Interviewer: The target is a STAS domain-containing protein from Streptomyces, and the binder is a nanobody. Each chain is numbered sequentially from its first residue.

Target sequence: MTTSPDAEPHAASPSPGPRRTVRLALTGDLDHDTCGDLLRQVRLALREHEGAEELRLDCGELGAVDSMGLSTLLQIHREACRDGIGFRLDDIGPVLKRLLDLTGTYEHLHASQGPTTAADGQHP
Starting nanobody: QVQLQESGGGLVQAGGSLRLSCAASGNISSILIMGWYRQAPGKEREFVASISSFGYTIYADSVKGRFTISRDNAKNTVYLQMNSLKPEDTAVYYCAVATTISRKKDDLYDYWGQGTQVTVSS

Modelled complex:
């Protein structure tokens, strides 16, 4: 039973601002042991919030990150972009920022996306 | 748990070339970044070049166009090809590896090599 005859997505509920944002806090280490759980949590959150325009991962309580952890963040970004959802890492701190700069991924992870990415993007 | 072995330093005349190598062994599957740094006597250690596990490279402005960093995944070895060497390039060159990062750490790199001397004579 649908809750309303108004099936238009833009009539989504109590959206308080100009964007629908899914926020998840990263806590603890992001590595081989934990990356699967994060990926699952993100996938569920995006499914439960259809119409999301942006996904933000808060890194304020993030612990250690290894290569599997970085790869997982890149995969989450790729899945969000595939679905037309913006992606952002918040409160990353200087050491993670430097890692992202040295891997060439900071600008990639924070590049503007949405319709232009879906229409024009080709792999370099 | 990662061991680094540098080689390839030496004495060379200005305008010449050297190729530095840094072989990594141990738990190498976790390497995120391999980089080269250098330190001249009485100066602070400075960044030269780095290469990520994805192949992305960054160079200090002072070496762009003259130095090339590359890696051989089969040998777990990173190379620094240094061309058009100048006396100002004289330094001990250090290989460094980052395997994990943490908000609690002040330094990106977990492991450093012993260094190899490069001397460029005029």

Every structure and every outcome discussed here is computed; no laboratory measurement of binding stands behind them. The first trial is Leu32Asp/Ile58Leu, in CDR1 and CDR2. How does it fare?

Designer: It is disfavored by the calculation, so the starting design remains the incumbent. There, the binder's Leu32 rests against the target's Asp66, Ser67, Leu70 and Leu99, while Ile58 touches Leu102. The model places neither replacement confidently. A likely problem is that Asp32 brings a negative charge to a greasy patch beside the target's own acidic Asp66. The pair alone cannot show what Ile58Leu contributes.

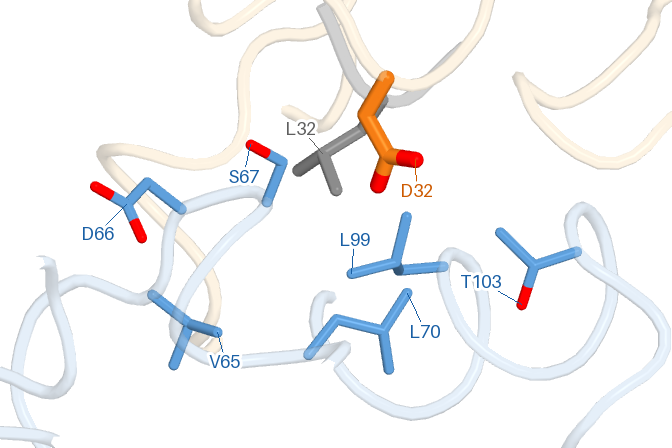
Leu32Asp laid onto the earlier design's pose, old side chain gray and new one orange, with target residues Asp66, Ser67, Leu70 and Leu99 among those in blue. Only one of the repeated predictions is pictured each time, with dashes for its possible hydrogen bonds; the discussion ignores those that don't recur across predictions.

Interviewer: Next is Tyr56Leu/Arg103Tyr, one mutation in CDR2 and one in CDR3.

Designer: This pair is expected to reduce affinity, and the incumbent stays. Tyr56 lies along the target's Leu102, Thr103 and Gly104. Arg103 uses its side chain to hydrogen-bond to the backbone of Gly60 and Asp91. The new side chains have no reliable placement. Tyrosine lacks arginine's positive charge, which may matter next to Asp91, but the two mutations cannot be separated.

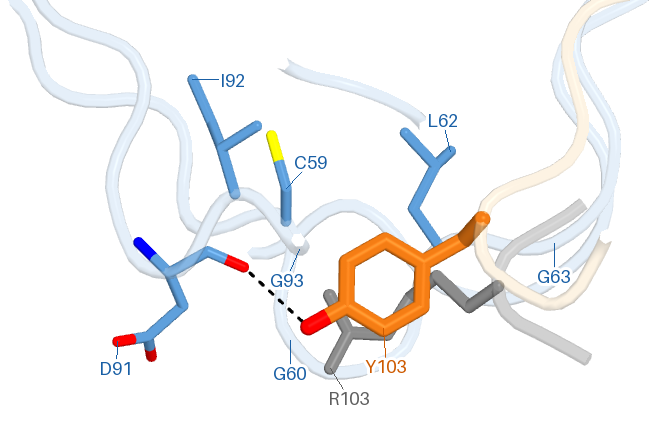
Arg103Tyr in CDR3, with target residues Gly60 and Asp91 among those drawn.

Interviewer: The following trial is Ser50Arg/Ser102Gly, again split between CDR2 and CDR3.

Designer: The calculation disfavors it, and the incumbent is kept. Both serines have only marginal contacts: Ser50 with the target's Leu102, and Ser102 with Gly63, Ala64 and Val95. No trustworthy pose shows what replaces them. One plausible difficulty is fitting a long, charged arginine where a small serine had been, near a leucine.

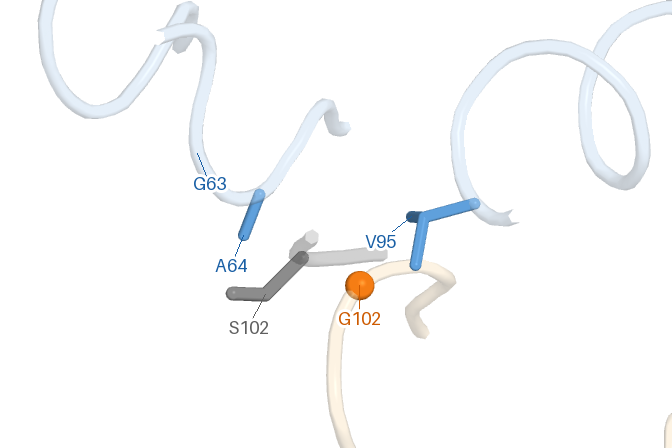
Ser102Gly in CDR3, near target residues Gly63, Ala64 and Val95.

Interviewer: Ser50Ala/Ser52Thr makes two small changes within CDR2. What happens?

Designer: Affinity is predicted to fall, so the incumbent does not change. Ser50 only grazes Leu102, whereas Ser52 sits against the target's Thr103. Both replacements are close in size to serine, yet the model gives no confident position for either. The contacts don't explain this result, and the pair leaves open which mutation matters.

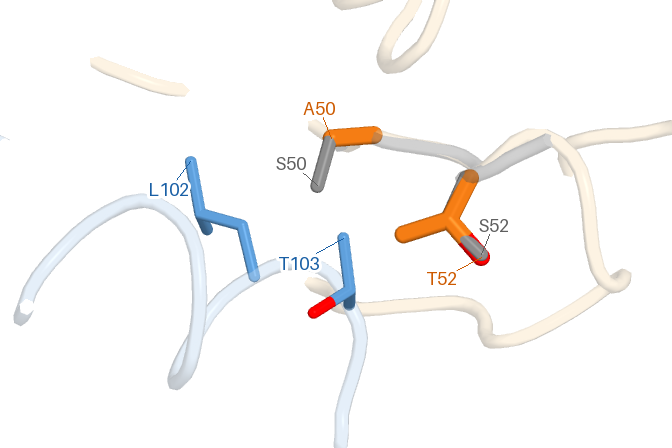
Ser50Ala and Ser52Thr laid onto the earlier design's pose, beside target residues Leu102 and Thr103.

Interviewer: Now Leu32Ile/Tyr109Asn, which returns to CDR1 and also alters CDR3.

Designer: It ranks below the incumbent, which carries on. Leu32 covers Asp66, Ser67, Leu70 and Leu99 on the target, and Tyr109 has a slight contact with Leu102. Isoleucine is as greasy as leucine but branches differently, so shape could be at issue. Asparagine also gives up an aromatic ring. With no dependable pose, neither explanation can be preferred.

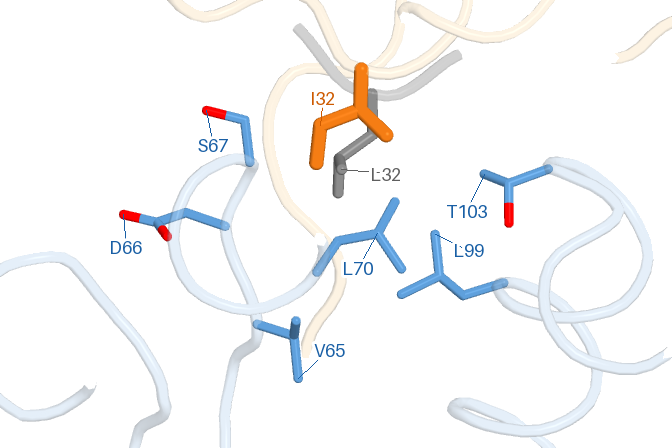
Leu32Ile in CDR1, with target residues Asp66, Ser67, Leu70 and Leu99 among those shown.

Interviewer: Phe54Met/Tyr56Phe changes two aromatic residues in CDR2. Does the interface tolerate it?

Designer: Not according to the calculation, which disfavors the pair; the incumbent stands. Phe54 nestles against the target's Leu70, Leu74 and Thr103, while Tyr56 covers Leu102, Thr103 and Gly104. The replacements are not confidently placed. Methionine loses the flat ring and phenylalanine loses tyrosine's hydroxyl, so either change could contribute.

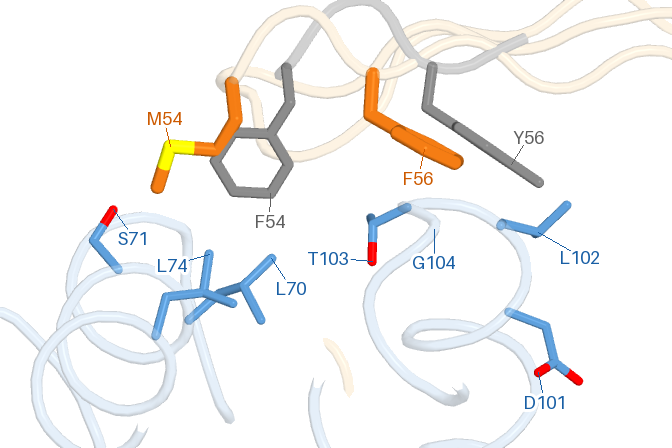
Phe54Met and Tyr56Phe in CDR2, with target residues Leu70, Leu74, Leu102, Thr103 and Gly104 among those drawn.

Interviewer: The next pair is Ile33Val/Tyr56His, in CDR1 and CDR2.

Designer: It is favored by the calculation and becomes the incumbent. Curiously, its listed contacts shrink. Ile33 touches Leu99, Leu102 and Thr103, but Val33 keeps only Leu102. Tyr56 reaches Leu102, Thr103 and Gly104, while His56 retains Thr103 and Gly104. Histidine is a smaller, more polar ring, which may suit that threonine-glycine stretch. The predicted gain still belongs to the pair, and contacts alone don't account for it.

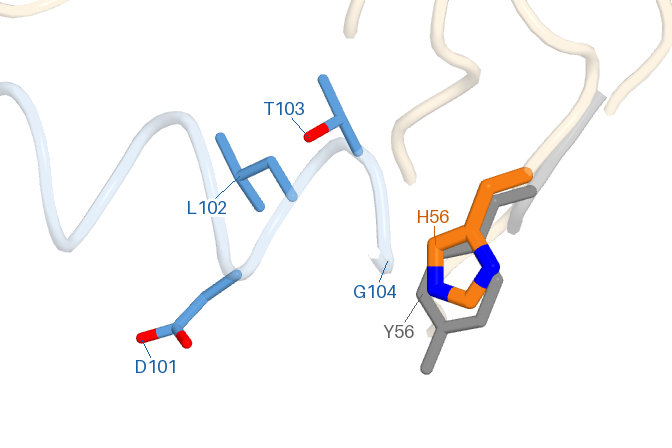
Tyr56His in CDR2, near target residues Leu102, Thr103 and Gly104.

Interviewer: On that new incumbent, Ile101Val is tried by itself in CDR3.

Designer: It is expected to enhance affinity by a large margin, and it takes over as the incumbent. Residue 101 keeps its backbone-to-backbone hydrogen bond with the target's Val65. Its side chain still meets Val95, Leu96 and Leu99, though it no longer presses on Val65. Nearby, the binder's Ser102 gains contact with Ala64. Valine's smaller size may ease the fit while staying hydrophobic. Because this mutation is alone, the predicted gain is its own.

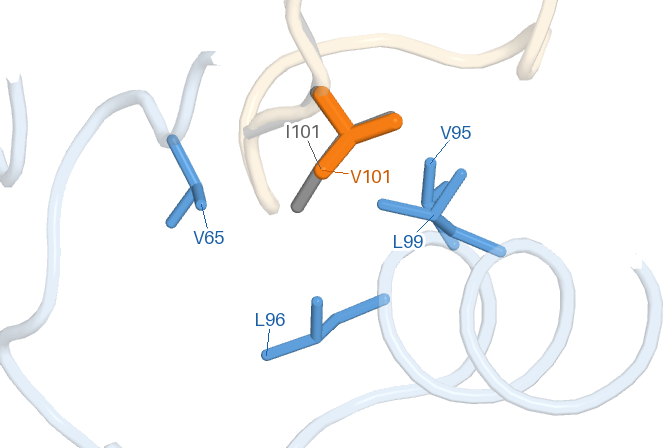
Ile101Val in CDR3, beside target residues Val65, Val95, Leu96 and Leu99.

Interviewer: His56Tyr/Leu108Gly restores the original tyrosine in CDR2 and alters CDR3.

Designer: The predicted loss is large, and the incumbent holds. His56 contacts Thr103 and Gly104, while Leu108 lies against the target's Arg98, Leu99 and Leu102. Neither new residue has a confident pose. Glycine has no side chain to cover those leucines, a probable handicap, although the tyrosine may also play a part.

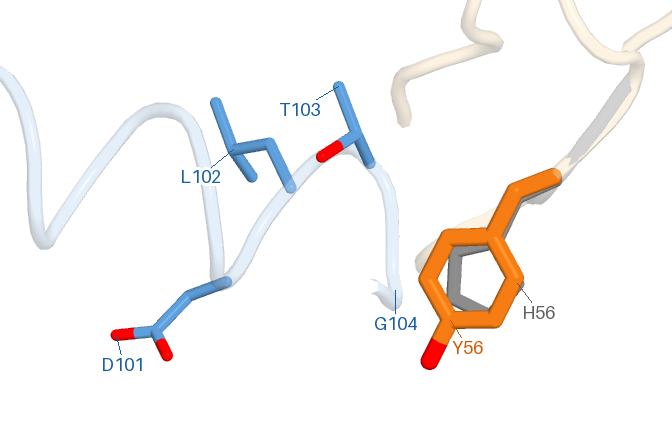
His56Tyr laid onto the earlier design's pose, near target residues Leu102, Thr103 and Gly104.

Interviewer: The same His56Tyr now comes with a different partner, as His56Tyr/Arg103Gly.

Designer: The calculation strongly disfavors this pair too, so the incumbent is unchanged. Tyr56 actually recovers contact with Leu102 alongside Thr103 and Gly104. Arg103, however, had bonded through its side chain to the backbone of Cys59 and Asp91, formed a salt bridge with Asp91 and touched Gly60. Gly103 has no steady target contact, and Ser102 loses Ala64. The missing positive charge is a reasonable suspect, but the trial doesn't isolate it.

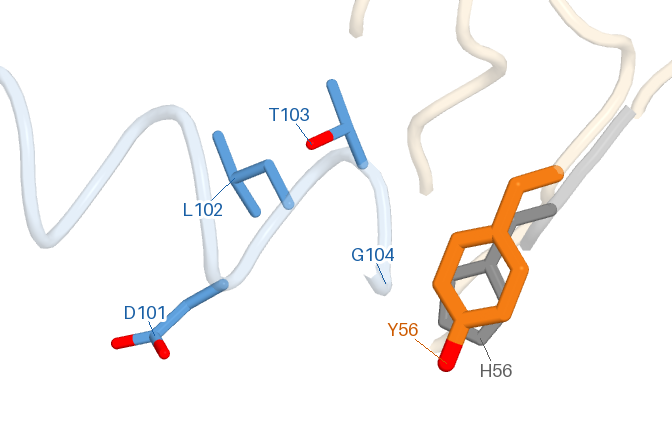
His56Tyr in CDR2, against target residues Leu102, Thr103 and Gly104.

Interviewer: Leu108Lys is a single mutation in CDR3. What does it do?

Designer: It is expected to reduce affinity greatly, and the incumbent remains. Leu108 sits on Arg98, Leu99 and Leu102 of the target; Lys108 cannot be placed with confidence. The likely trouble is a positive charge among leucines and close to the positively charged Arg98. Here the predicted loss belongs to one mutation.

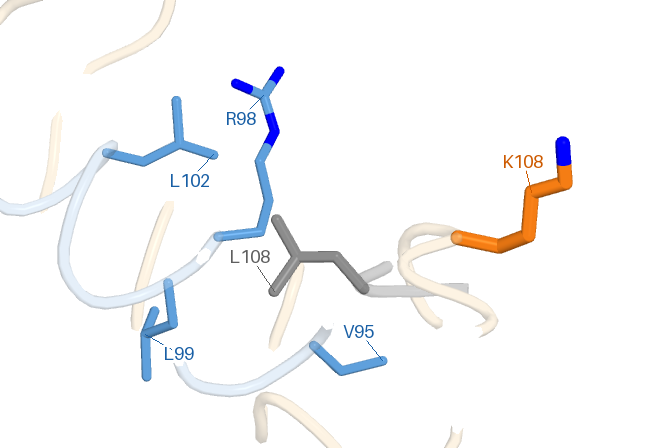
Leu108Lys laid onto the earlier design's pose, with target residues Arg98, Leu99 and Leu102 among those shown.

Interviewer: Ile31Val/Tyr109Lys touches CDR1 and CDR3, at the edge of the contact area.

Designer: Despite that location, it is heavily disfavored, and the incumbent persists. Ile31 has a faint contact with the target's Ser67, and Tyr109 has one with Leu102. The model offers no confident placement after the change. Such slight contacts don't explain so large a drop. Swapping an aromatic ring for a charged chain at 109 is the more drastic change, but the pair leaves its share unknown.

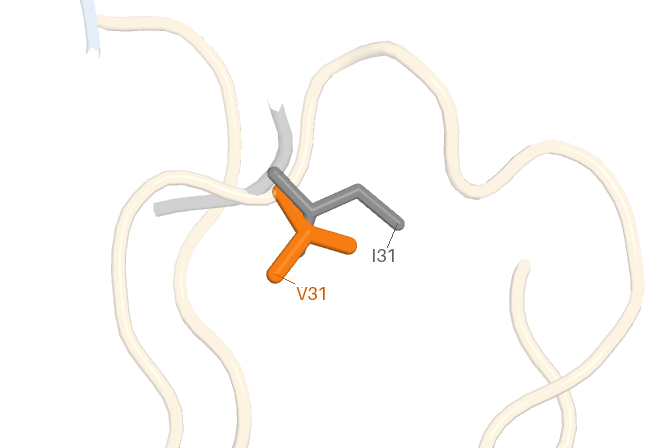
Ile31Val in CDR1, where no target residue is close enough to be drawn.

Interviewer: Then comes Ser30Gln/Phe54Val, in CDR1 and CDR2.

Designer: The pair ranks worse than the incumbent, which is retained. Gln30 keeps the same slight contact with the target's Ser67 that Ser30 had. Phe54 touches Leu70, Leu74, Thr103 and Thr105, whereas Val54 has no steady contact at all. Valine is probably too small to fill the space of the phenylalanine ring, though Ser30Gln is not ruled out as a contributor.

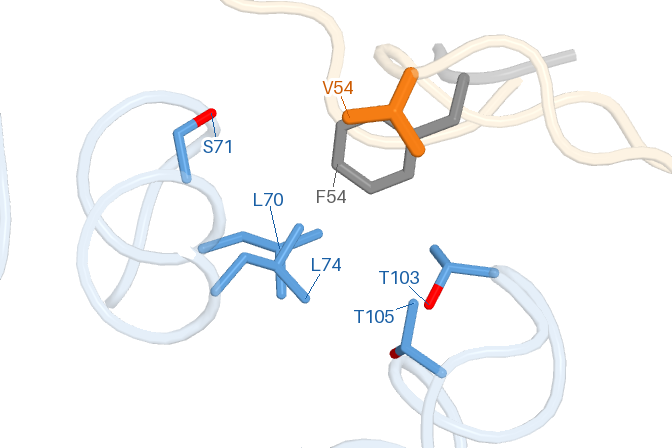
Phe54Val in CDR2, with target residues Leu70, Leu74, Thr103 and Thr105 among those drawn.

Interviewer: Ser52Gly/Thr100Val reduces one side chain in CDR2 and makes one in CDR3 more hydrophobic.

Designer: The calculation favors it, making this pair the incumbent. Gly52 retains only light contact with Leu102 and Thr103. Val100 reaches Ala64 and Val65 as well as the Asp66 that Thr100 already touched. Leu108 gives up Arg98 and Leu102 but keeps Leu99. A greasier side chain plausibly suits Ala64 and Val65, yet the two mutations share the credit.

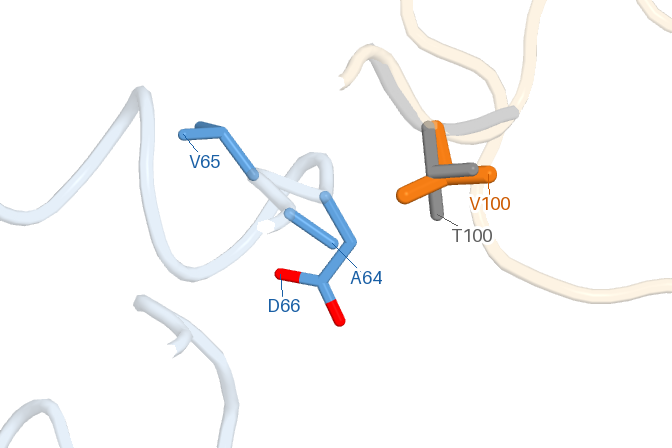
Thr100Val in CDR3, beside target residues Ala64, Val65 and Asp66.

Interviewer: Ile58Leu returns, this time alone.

Designer: It makes essentially no predicted difference, so the incumbent is kept. Leu58 contacts the target's Leu102 just as Ile58 does. The two side chains are similar in size and equally hydrophobic, which fits a neutral result.

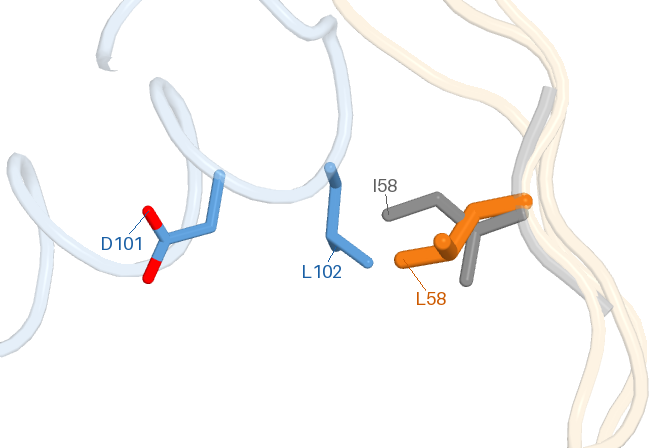
Ile58Leu in CDR2, near target residues Asp101 and Leu102.

Interviewer: Gly52Ser/Thr57Ile restores serine at 52 and adds a second CDR2 mutation.

Designer: This one is also about level with the incumbent, which stays. Ser52 settles against Thr103 again, Phe54 regains Thr103, and Leu108 regains Arg98. Residue 57 has no steady target contact before or after. The extra contacts bring no predicted gain, and nothing in them says why.

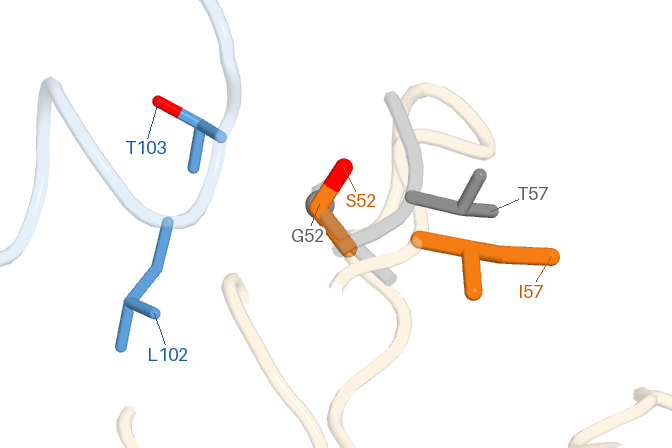
Gly52Ser and Thr57Ile in CDR2, with target residues Leu102 and Thr103.

Interviewer: Gly52Ser appears again, now as Gly52Ser/His56Asn.

Designer: Affinity is predicted to drop, and the incumbent survives. Ser52 again meets Thr103. His56 had lain against Thr103 and Gly104; Asn56 instead hydrogen-bonds through its side chain to the backbone of Thr103. Arg103 loses its bond to the backbone of Ile92. Asparagine has no aromatic ring, so the new hydrogen bond may not compensate, but the pair doesn't settle it.

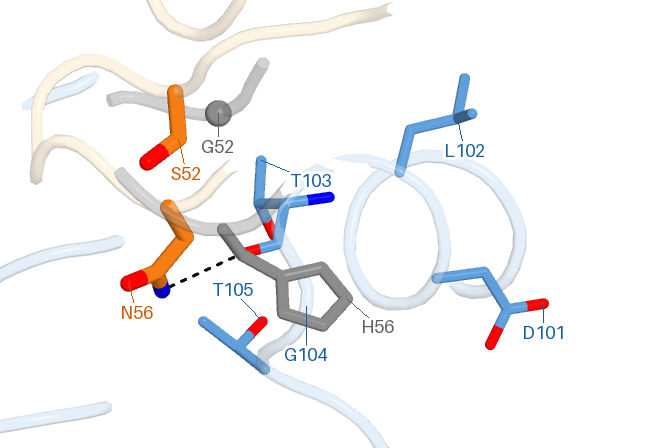
Gly52Ser and His56Asn in CDR2, with target residues Leu102, Thr103 and Gly104 among those shown.

Interviewer: And Gly52Arg, on its own?

Designer: It is strongly disfavored, and the incumbent is untouched. Gly52 lies lightly by Leu102 and Thr103, while Arg52 has no confident pose. A long, charged side chain probably fits poorly where the binder had none.

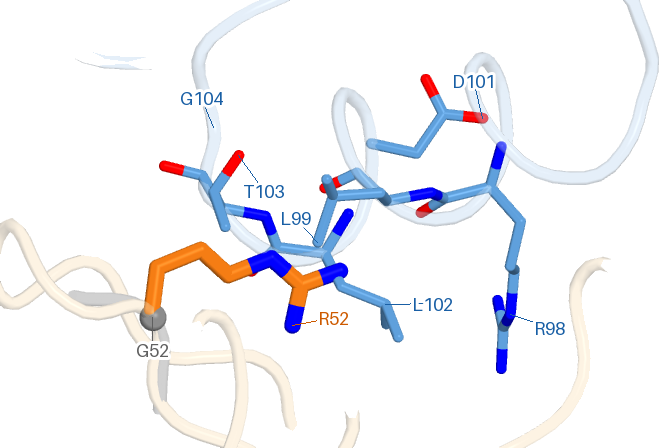
Gly52Arg laid onto the earlier design's pose, with target residues Leu102 and Thr103 among those drawn.

Interviewer: Which design finishes as the overall best?

Designer: The one carrying Ile33Val, Ser52Gly, Tyr56His, Thr100Val and Ile101Val. It is predicted to be far better than the start, with a confidently modelled interface.

Final nanobody: QVQLQESGGGLVQAGGSLRLSCAASGNISSILVMGWYRQAPGKEREFVASIGSFGHTIYADSVKGRFTISRDNAKNTVYLQMNSLKPEDTAVYYCAVATVVSRKKDDLYDYWGQGTQVTVSS

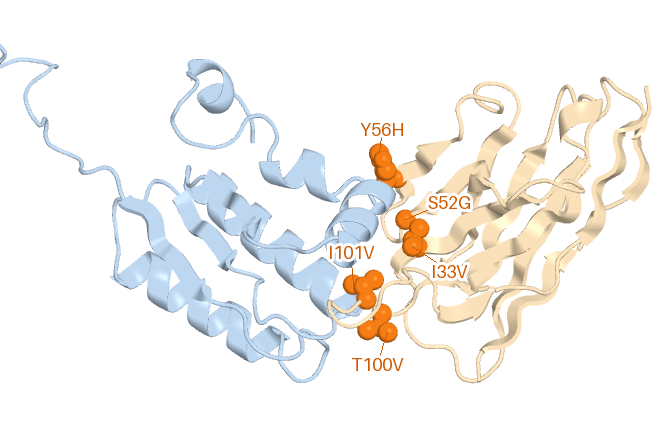
The whole final complex, target pale blue and binder pale orange, with the side chains that differ from the start as orange spheres.

Interviewer: What, then, does this target want from a binder?

Designer: The predictions favor a hydrophobic core with one well-placed positive charge. In CDR3, Val101 is the clearest lesson: as a single mutation it ranks well above isoleucine, against Val95, Leu96 and Leu99. Leu108 should stay hydrophobic, since lysine alone brings a large predicted loss. Val100 looks suited to Ala64 and Val65, though it arrived with Ser52Gly. Arg103 appears worth keeping for Asp91 and the neighboring backbone; both replacements fared worse, but always with a partner.

In CDR1, Leu32 seems best left alone. Aspartate and isoleucine both lost there in pairs, and Ile58Leu, aspartate's partner, is neutral when tested alone on a later design. Val33 is acceptable, its own effect unproven.

In CDR2, position 54 appears to want a large aromatic ring against Leu70 and Leu74, while 58 accepts isoleucine or leucine. Histidine at 56 belongs to the best design, but every test there was paired. Position 52 favors something small: glycine or serine can serve, and arginine is a clear thing to avoid. More broadly, the predictions warn against placing charge on the leucine-rich surface, trimming the side chains that cover it, or assuming that more contacts mean tighter predicted binding.